The target is nitrogen regulatory protein P-II from Pseudomonadota.

Target sequence: MYDATKLVIITERTILDGVTALIEQGGATGYTHVDAGGKGSRGKRSASRPGISGVMSNVKIESIVADRKTAEEIITAVATKYFQHYSGIAYVEPVEILRRHKFEV

Starting antibody Fv, numbered sequentially along each chain: VH: EVQLVQSGAEVKKPGASVKVSCKASGYTFTTAAYHWVRQAPGQGLEWIGGILGRTGKTFYRRKFQGRVTMTADTSTSTVYMELSSLRSEDTAVYYCARMPLLSLGSFDYWGQGTLVTVSS VL: DVQVTQSPSSLSASVGDRVTITCRSSQSIDGGDPLQTLSWYLHKPGKAPQLLIYEISNRFSGVPDRFSGSGSGTDFTLTISSLQPEDFATYYCQQSYKHTSTFGQGTKVEIK

Computed backbone of the complex, before any changes:
Amino acid sequence: MYDATKLVIITERTILDGVTALIEQGGATGYTHVDAGGKGSRGKRSASRPGISGVMSNVKIESIVADRKTAEEIITAVATKYFQHYSGIAYVEPVEILRRHKFEV
Amino acid sequence: EVQLVQSGAEVKKPGASVKVSCKASGYTFTTAAYHWVRQAPGQGLEWIGGILGRTGKTFYRRKFQGRVTMTADTSTSTVYMELSSLRSEDTAVYYCARMPLLSLGSFDYWGQGTLVTVSS
Amino acid sequence: DVQVTQSPSSLSASVGDRVTITCRSSQSIDGGDPLQTLSWYLHKPGKAPQLLIYEISNRFSGVPDRFSGSGSGTDFTLTISSLQPEDFATYYCQQSYKHTSTFGQGTKVEIK
Repeated sequence: MYDATKLVIITERTILDGVTALIEQGGATGYTHVDAGGKGSRGKRSASRPGISGVMSNVKIESIVADRKTAEEIITAVATKYFQHYSGIAYVEPVEILRRHKFEV
Repeated sequence: EVQLVQSGAEVKKPGASVKVSCKASGYTFTTAAYHWVRQAPGQGLEWIGGILGRTGKTFYRRKFQGRVTMTADTSTSTVYMELSSLRSEDTAVYYCARMPLLSLGSFDYWGQGTLVTVSS
Repeated sequence: DVQVTQSPSSLSASVGDRVTITCRSSQSIDGGDPLQTLSWYLHKPGKAPQLLIYEISNRFSGVPDRFSGSGSGTDFTLTISSLQPEDFATYYCQQSYKHTSTFGQGTKVEIK
């Protein structure tokens, strides 16, 4: 097992592509995202707010990077660029991963 | 302070290749992308391509695909652009420029330029 | 590829004049796509280009407040409120999408 850092961003779907561009430039080689619902300090972020179209308004974006400094730089850039005008949270967590080569280019 | 220092002028014959270097100094090499832009005599600025500092991922303008190769060396904070199969139309000043993480899409600092002359 | 077209191609002006340069993008740059943006540069012969305006309307560090950017959709404007001797140069708009870029053809601002 190898030590790594996971960054997590939960935010509005409208900025998904902007966030993933920052993740990629900041040094991640990959990311995943899923639709998300929930409630935050700025109000609901859920599919109960339909979704007249049935589309969830939020996404959870995850990426694993080799070190905490890289993860912190990325989430700081995301917060600086987007969180003045879009709702969201970002955090890091330590993880252990099976395959070290996921960080190699 | 961010600085981008490029290698010196080059004179090449048609069909040759040229490799221009751009050494970055400052705190942010690996979080930035580095782009190459040229200006031929009497012409405007023309974007060639870019490379991500940390991963080495490249993005080339279609016009240059197959003739351009960009590389990054994080240990020396240096990026390179190699242009092959040179033609007289490739005579230009070649600039490297930094695209910072916080303002994706803009080039905030530029190298001094490298004149590449292609003549027979 | 996105195209950007500047107008005019050149202009003559005097110190103190208000100068307006326009840039039209073939694709809309709206707040719904944060990956598209528009920037303005100043370029003098023998020198590297200098960033003036990024993300449509933000002045880059050290850029005097006589420079302003505005616009939305496909139409964008660089305004110099009172032209100074050091402002005679060629100006470029630049549209970007993710990591790709397109420059306008340039607008040369000359002394009258």

All structures and outcomes here are computed rather than measured, so the predicted effects on binding may be mistaken.

## Candidate 1: VL G31I

Problem: What happens when VL G31I puts a branched, hydrophobic side chain into CDR-L1?

Solution: It ranks worse than the starting design, our first template. Gly31 has no lasting target contact, and the variant cannot be placed reliably, so contacts do not explain the loss.

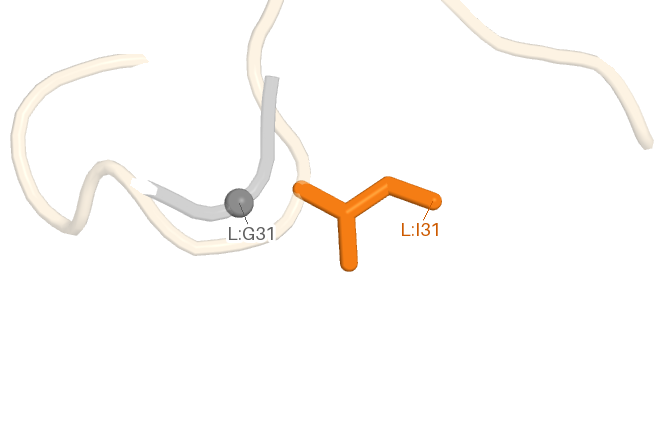
VL G31I, with no target residue near enough to draw; close-ups show old side chains in gray, new ones in orange and target residues in blue. In every panel, a dashed line is a polar contact in that particular model; the text counts only contacts that most of the models share.

## Candidate 2: VL G31N

Problem: How does a polar substitution at the same position, VL G31N, compare?

Solution: The ranking hardly moves, and the template stays. Like glycine, asparagine makes no steady contact with the target. Glycine thus seems dispensable, though this spot may tolerate a polar side chain more easily than a greasy one.

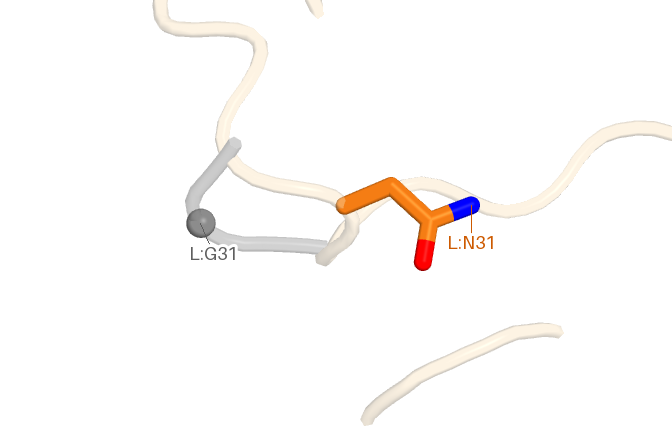
VL G31N, with the old binder overlaid on the new pose and no target residue close enough to show.

## Candidate 3: VH R54L

Problem: VH R54L removes a positive charge from CDR-H2. What follows?

Solution: This candidate ranks worse. Arg54 hydrogen-bonds to the backbone of target Gly26, rests against Gly27 and forms a salt bridge with Glu73. The variant has no dependable pose, but leucine's side chain can make neither polar interaction and may add bulk for nothing in return.

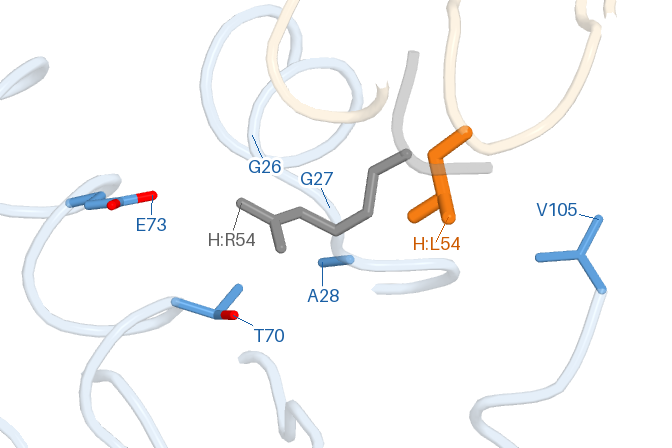
VH R54L beside target Gly26, Gly27 and Glu73.

## Candidate 4: VH R54Q/L101Y, VL G31Y

Problem: How does VH R54Q/L101Y fare with VL G31Y, changing three loops at once?

Solution: It ranks worse. Glutamine lacks the charge for Arg54's salt bridge, and tyrosine may crowd the space where CDR-H3 Leu101 meets target Leu22, Gln25, Gly26 and Ala77. With an uncertain pose and three substitutions, none can be singled out.

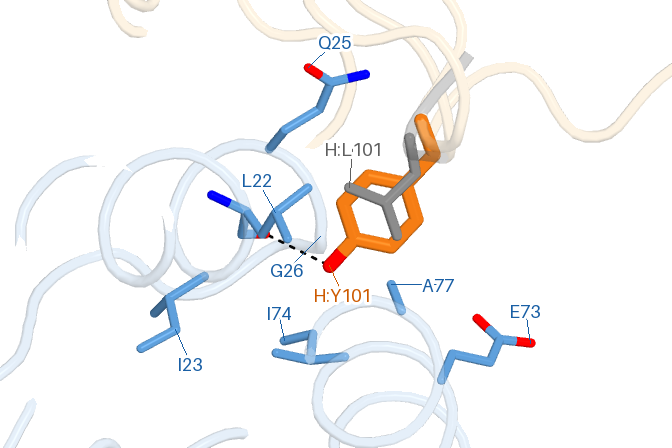
VH L101Y among target Leu22, Gln25, Gly26, Ile74 and Ala77.

## Candidate 5: VL H99F

Problem: What does exchanging one ring for another, VL H99F, do in CDR-L3?

Solution: The candidate ranks better and becomes the template. His99 only grazes target Ala21 and Gln25, whereas phenylalanine lies against both and Glu24. A larger, nonpolar ring probably covers this helix face better, including the carbon stems of its polar side chains. Elsewhere, VH Leu101 loses contact with target Gly26.

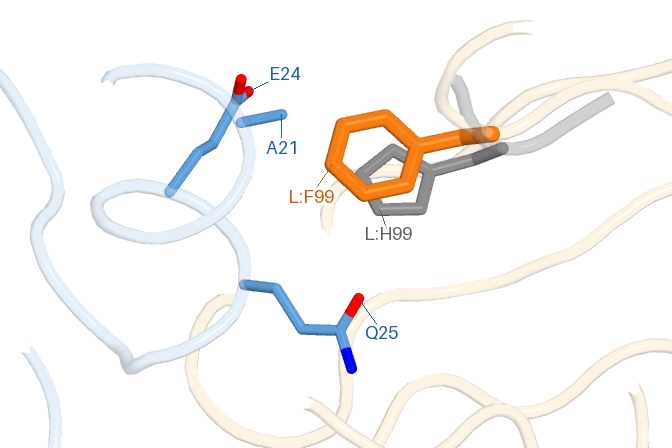
VL H99F with target Ala21, Glu24 and Gln25.

## Candidate 6: VH P100L

Problem: What is the effect of VH P100L, which replaces the proline in CDR-H3?

Solution: It ranks far worse. Pro100 only brushes target Gln25, and the variant yields no trustworthy pose, so contacts say little. Leucine may be too large here, or may reshape the loop that positions its neighbors.

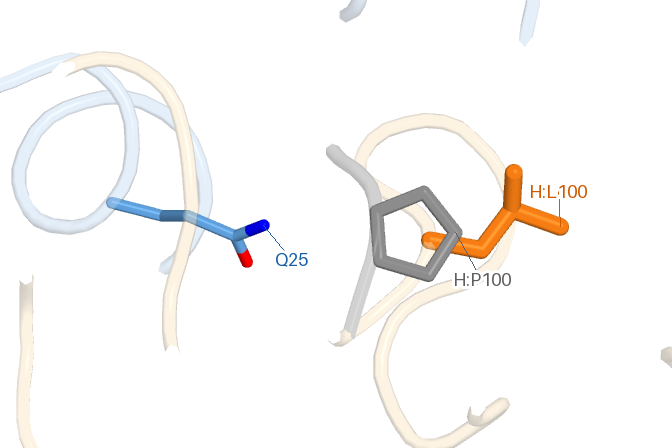
VH P100L next to target Gln25.

## Candidate 7: VH L101Q, VL F99S

Problem: VH L101Q and VL F99S make both CDR3 loops more polar. Where does the pair rank?

Solution: Far worse than the template. VH Leu101 contacts target Leu22, Gln25 and Ala77, while VL Phe99 covers target Ala21, Glu24 and Gln25. The new complex cannot be modelled with confidence, but losing two hydrophobic side chains is a plausible cause.

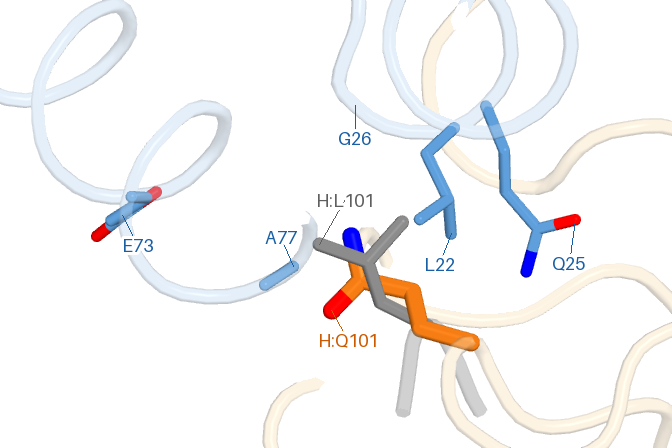
VH L101Q with target Leu22, Gln25 and Ala77.

## Candidate 8: VH A32N/R54G

Problem: What comes of VH A32N/R54G, which adds an amide to CDR-H1 and removes a side chain from CDR-H2?

Solution: The pair ranks better, and both substitutions carry forward. In the outgoing template, Arg54 leans on target Gly27 and pairs with Asp67. Gly54 merely skims Gly27, and VH position 32 grazes target Gln25 before and after.

The gains appear elsewhere: VH Thr28 now touches and hydrogen-bonds to target Glu73, and VH Thr31 meets target Gly26. Glycine, unlike leucine, may leave room for CDR-H1 to settle closer, although neither substitution is tested alone.

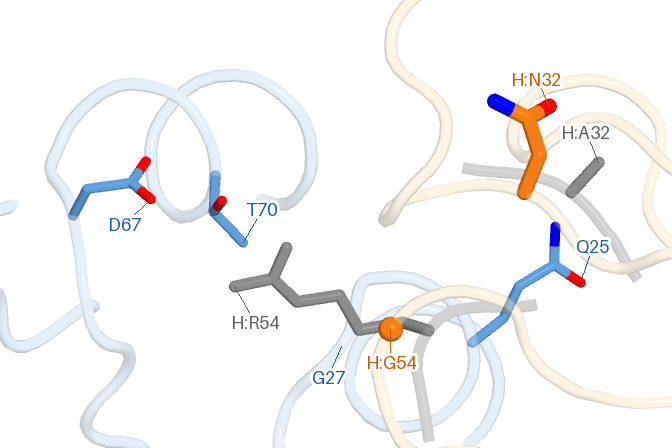
VH A32N/R54G with target Gln25, Gly27, Asp67 and Thr70.

## Candidate 9: VH T55I/F59S

Problem: How does CDR-H2 respond to VH T55I/F59S?

Solution: The result ranks worse. Thr55 touches target Gly27 and Val105, while isoleucine touches Glu24, Gly27 and Thr29. Serine gives up Phe59's faint contact with target Glu24. VL Pro34 gains target Ile15, but VH Thr28 and Thr31 lose contacts with target Glu73, which may outweigh the new packing.

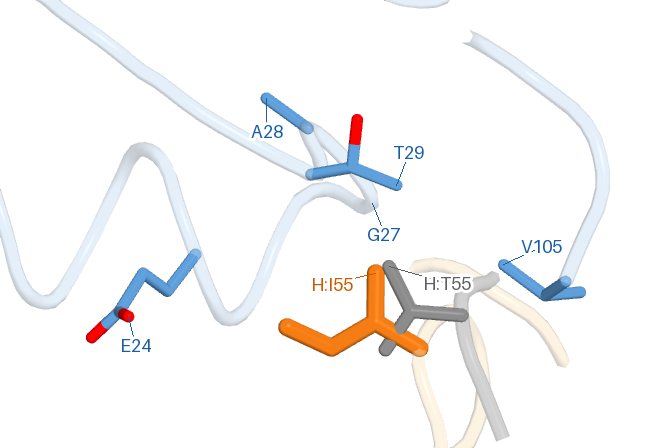
VH T55I near target Glu24, Gly27, Thr29 and Val105.

## Candidate 10: VH L101Q

Problem: What does VH L101Q do by itself?

Solution: Alone, it ranks far worse. Leu101 sits between two target helices, against Leu22, Gln25, Ile74 and Ala77. Glutamine loses Leu22 and Ile74, suggesting that an amide suits this hydrophobic groove poorly. Both CDR-H1 hydrogen bonds to target Glu73 also vanish, and a new one from the VH Leu102 backbone to target Lys81 apparently cannot compensate.

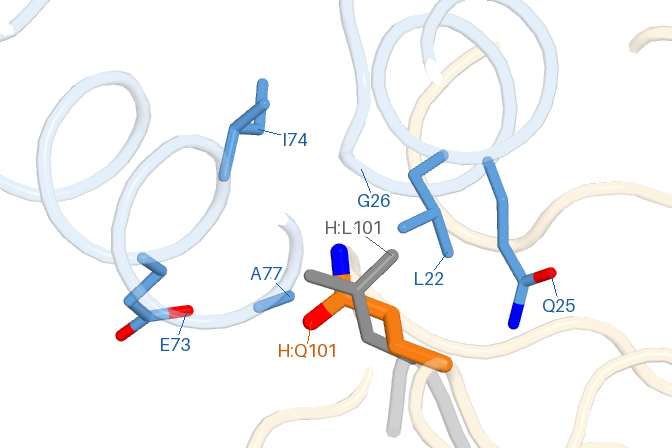
VH L101Q among target Leu22, Gln25, Ile74 and Ala77.

## Candidate 11: VH T30H

Problem: Where does VH T30H, in CDR-H1, leave the design?

Solution: It ranks about level, so the template keeps threonine. Thr30 lightly touches target Gln25, Gly26 and Gly27, whereas histidine hydrogen-bonds to Glu73. Meanwhile VH Ala33 loses its packing against target Gln25, so gain and loss may cancel.

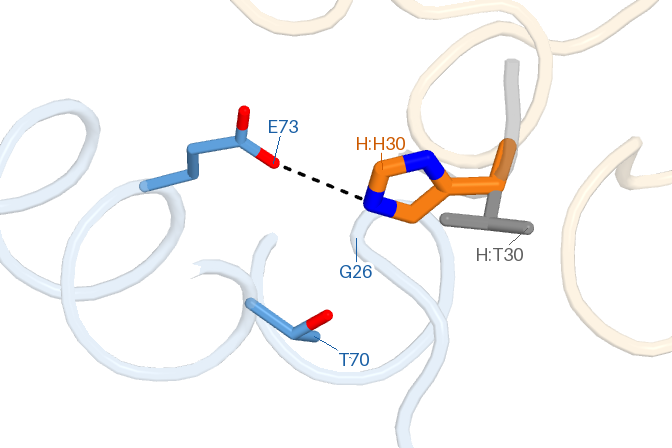
VH T30H with target Gly26, Thr70 and Glu73.

## Candidate 12: VL L35F

Problem: VL L35F places an aromatic ring in CDR-L1. How does it rank?

Solution: It comes out far worse. Both side chains rest against target Asp17, so the local contact does not explain it. VL Lys98 gains a salt bridge to that aspartate, while VH Thr28 and Thr31 lose contacts with target Glu73. Perhaps the ring nudges the binder away from that side of the site.

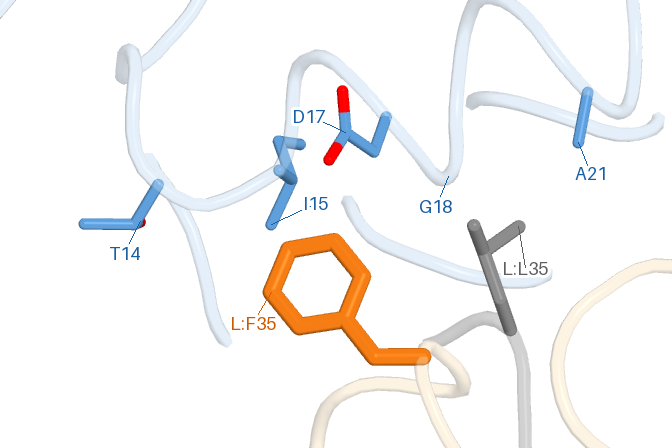
VL L35F beside target Ile15, Asp17 and Gly18.

## Candidate 13: VH M99Y/L102H/L104K

Problem: What happens when CDR-H3 takes on VH M99Y/L102H/L104K?

Solution: The trio ranks far worse. In the template, Met99's backbone hydrogen-bonds to target Gln25, Leu102 meets target Ala77 and Thr80, and Leu104 covers target Ala21, Leu22 and Gln25.

The pose now shifts, with hydrogen bonds from Tyr99 to target Lys81, His102 to the target Glu73 backbone, and Lys104 to target Gln84 and the Thr80 backbone. CDR-H1 also loses contacts. The new polar bonds seem a poor trade for the original hydrophobic fit.

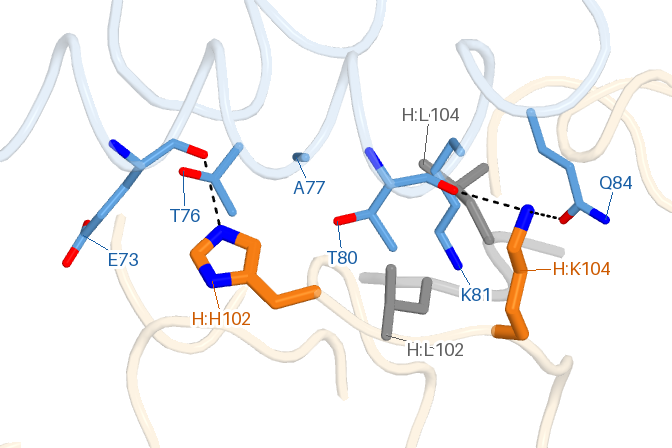
VH L102H/L104K with target Glu73, Ala77, Thr80 and Gln84, the old binder overlaid on the new pose.

## Candidate 14: VH T55V/P100E

Problem: VH T55V/P100E removes a hydroxyl from CDR-H2 and adds a negative charge to CDR-H3. What results?

Solution: This pair ranks far worse. Val55 keeps target Gly27 and trades Val105 for Ala28 and Thr29. Pro100 makes a backbone hydrogen bond to target Gln25 in this template, but Glu100 hardly reaches that residue, and VH Leu104 loses it too. Glutamate, like leucine, may be too large here, though T55V could share the blame.

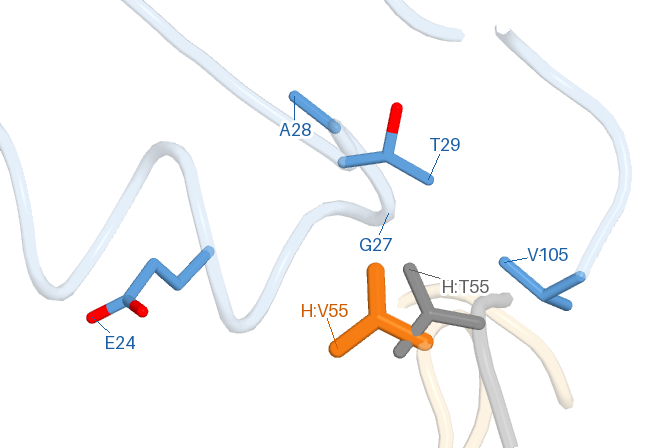
VH T55V near target Gly27, Ala28, Thr29 and Val105.

## Candidate 15: VH T28S/T31S, VL L35Y

Problem: How do VH T28S/T31S and VL L35Y, in the two CDR1 loops, fare together?

Solution: They rank far worse. Both threonines touch and hydrogen-bond to target Glu73, and serine keeps their hydroxyl but not their methyl. Tyrosine replaces the leucine beside target Asp17, echoing L35F, which is costly alone. No reliable pose emerges, so the serines' share is unknown.

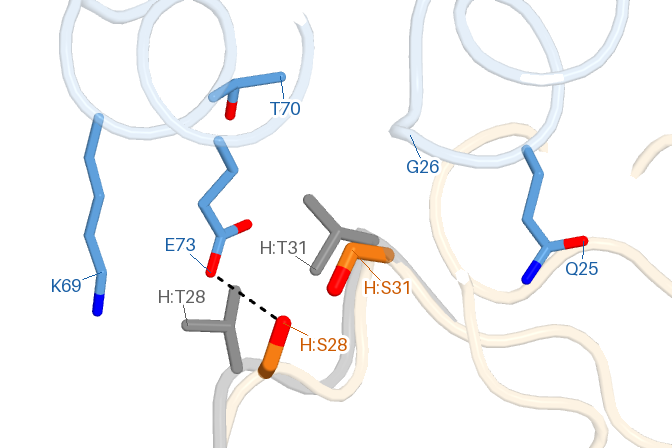
VH T28S/T31S with target Gln25, Gly26 and Glu73.

## Candidate 16: VH P100S/L104F, VL K98Y

Problem: What do VH P100S/L104F and VL K98Y do in the two CDR3 loops?

Solution: The combination ranks better and becomes the template. Phe104 keeps leucine's contacts with target Ala21, Leu22 and Gln25, perhaps covering them more fully. VL Tyr98 stays against target Ala21 and replaces lysine's salt bridge to Glu24 with a hydrogen bond. Ser100 loses proline's backbone bond to target Gln25, but may be small enough to be tolerated.

Elsewhere, VL Pro34 gains target Ile15 and VH Thr55 loses target Val105. No single substitution can take the credit.

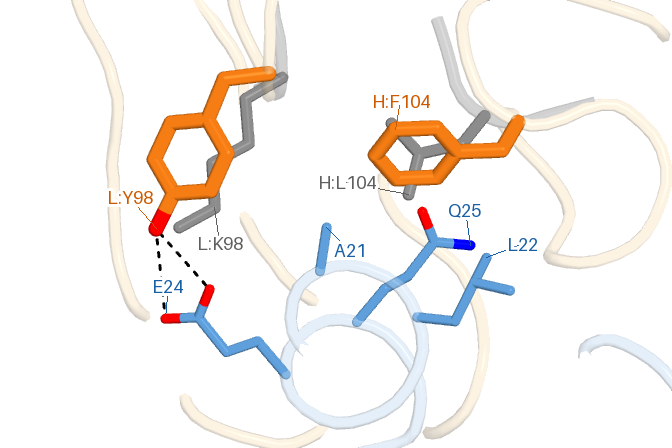
VH L104F and VL K98Y with target Ala21, Leu22, Glu24 and Gln25.

## What this target wants

Candidate 16 is the best overall and ranks far better than the start, with a confidently predicted interface. It carries VH A32N/R54G/P100S/L104F and VL K98Y/H99F.

Final sequence: VH: EVQLVQSGAEVKKPGASVKVSCKASGYTFTTNAYHWVRQAPGQGLEWIGGILGGTGKTFYRRKFQGRVTMTADTSTSTVYMELSSLRSEDTAVYYCARMSLLSFGSFDYWGQGTLVTVSS VL: DVQVTQSPSSLSASVGDRVTITCRSSQSIDGGDPLQTLSWYLHKPGKAPQLLIYEISNRFSGVPDRFSGSGSGTDFTLTISSLQPEDFATYYCQQSYYFTSTFGQGTKVEIK

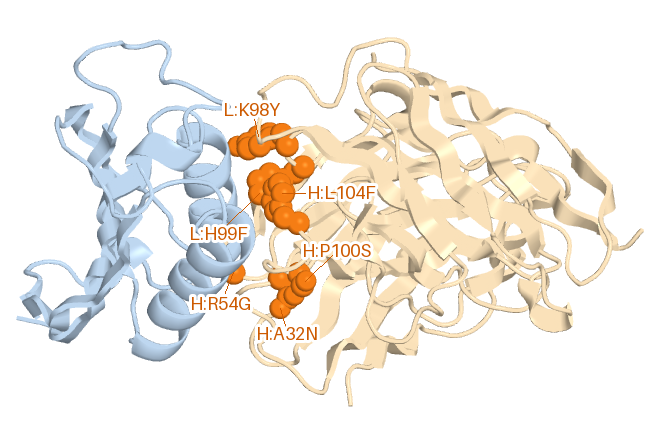
The final complex, with the target pale blue, the binder pale orange and side chains that differ from the start as orange spheres.

The predictions favor a hydrophobic center over two target helices. VH Leu101 sits among target Leu22, Ile74 and Ala77, with VH Leu102 alongside. Aromatic rings at VH 104, VL 98 and VL 99 cover the target helix from Ala21 to Gln25, although only VL Phe99 is shown to help by itself.

Polar contacts surround that center. VH Thr28 and Thr31 hydrogen-bond to target Glu73, and the backbones of VH Thr31 and Met99 hold target Gln25. Salt bridges join VH Lys57 to target Glu24 and VL Glu55 to target Lys81. The predictions also favor glycine at VH 54 together with asparagine at VH 32, a compact residue at VH 100, and leucine at VL 35.

They disfavor a polar side chain at VH 101, larger ones at VH 100, rings at VL 35 and bulky hydrophobic residues at VL 31. Several lower-ranked candidates gain new contacts while loosening CDR-H1's hold on target Glu73, so the predictions favor substitutions that fit locally and leave that hold intact.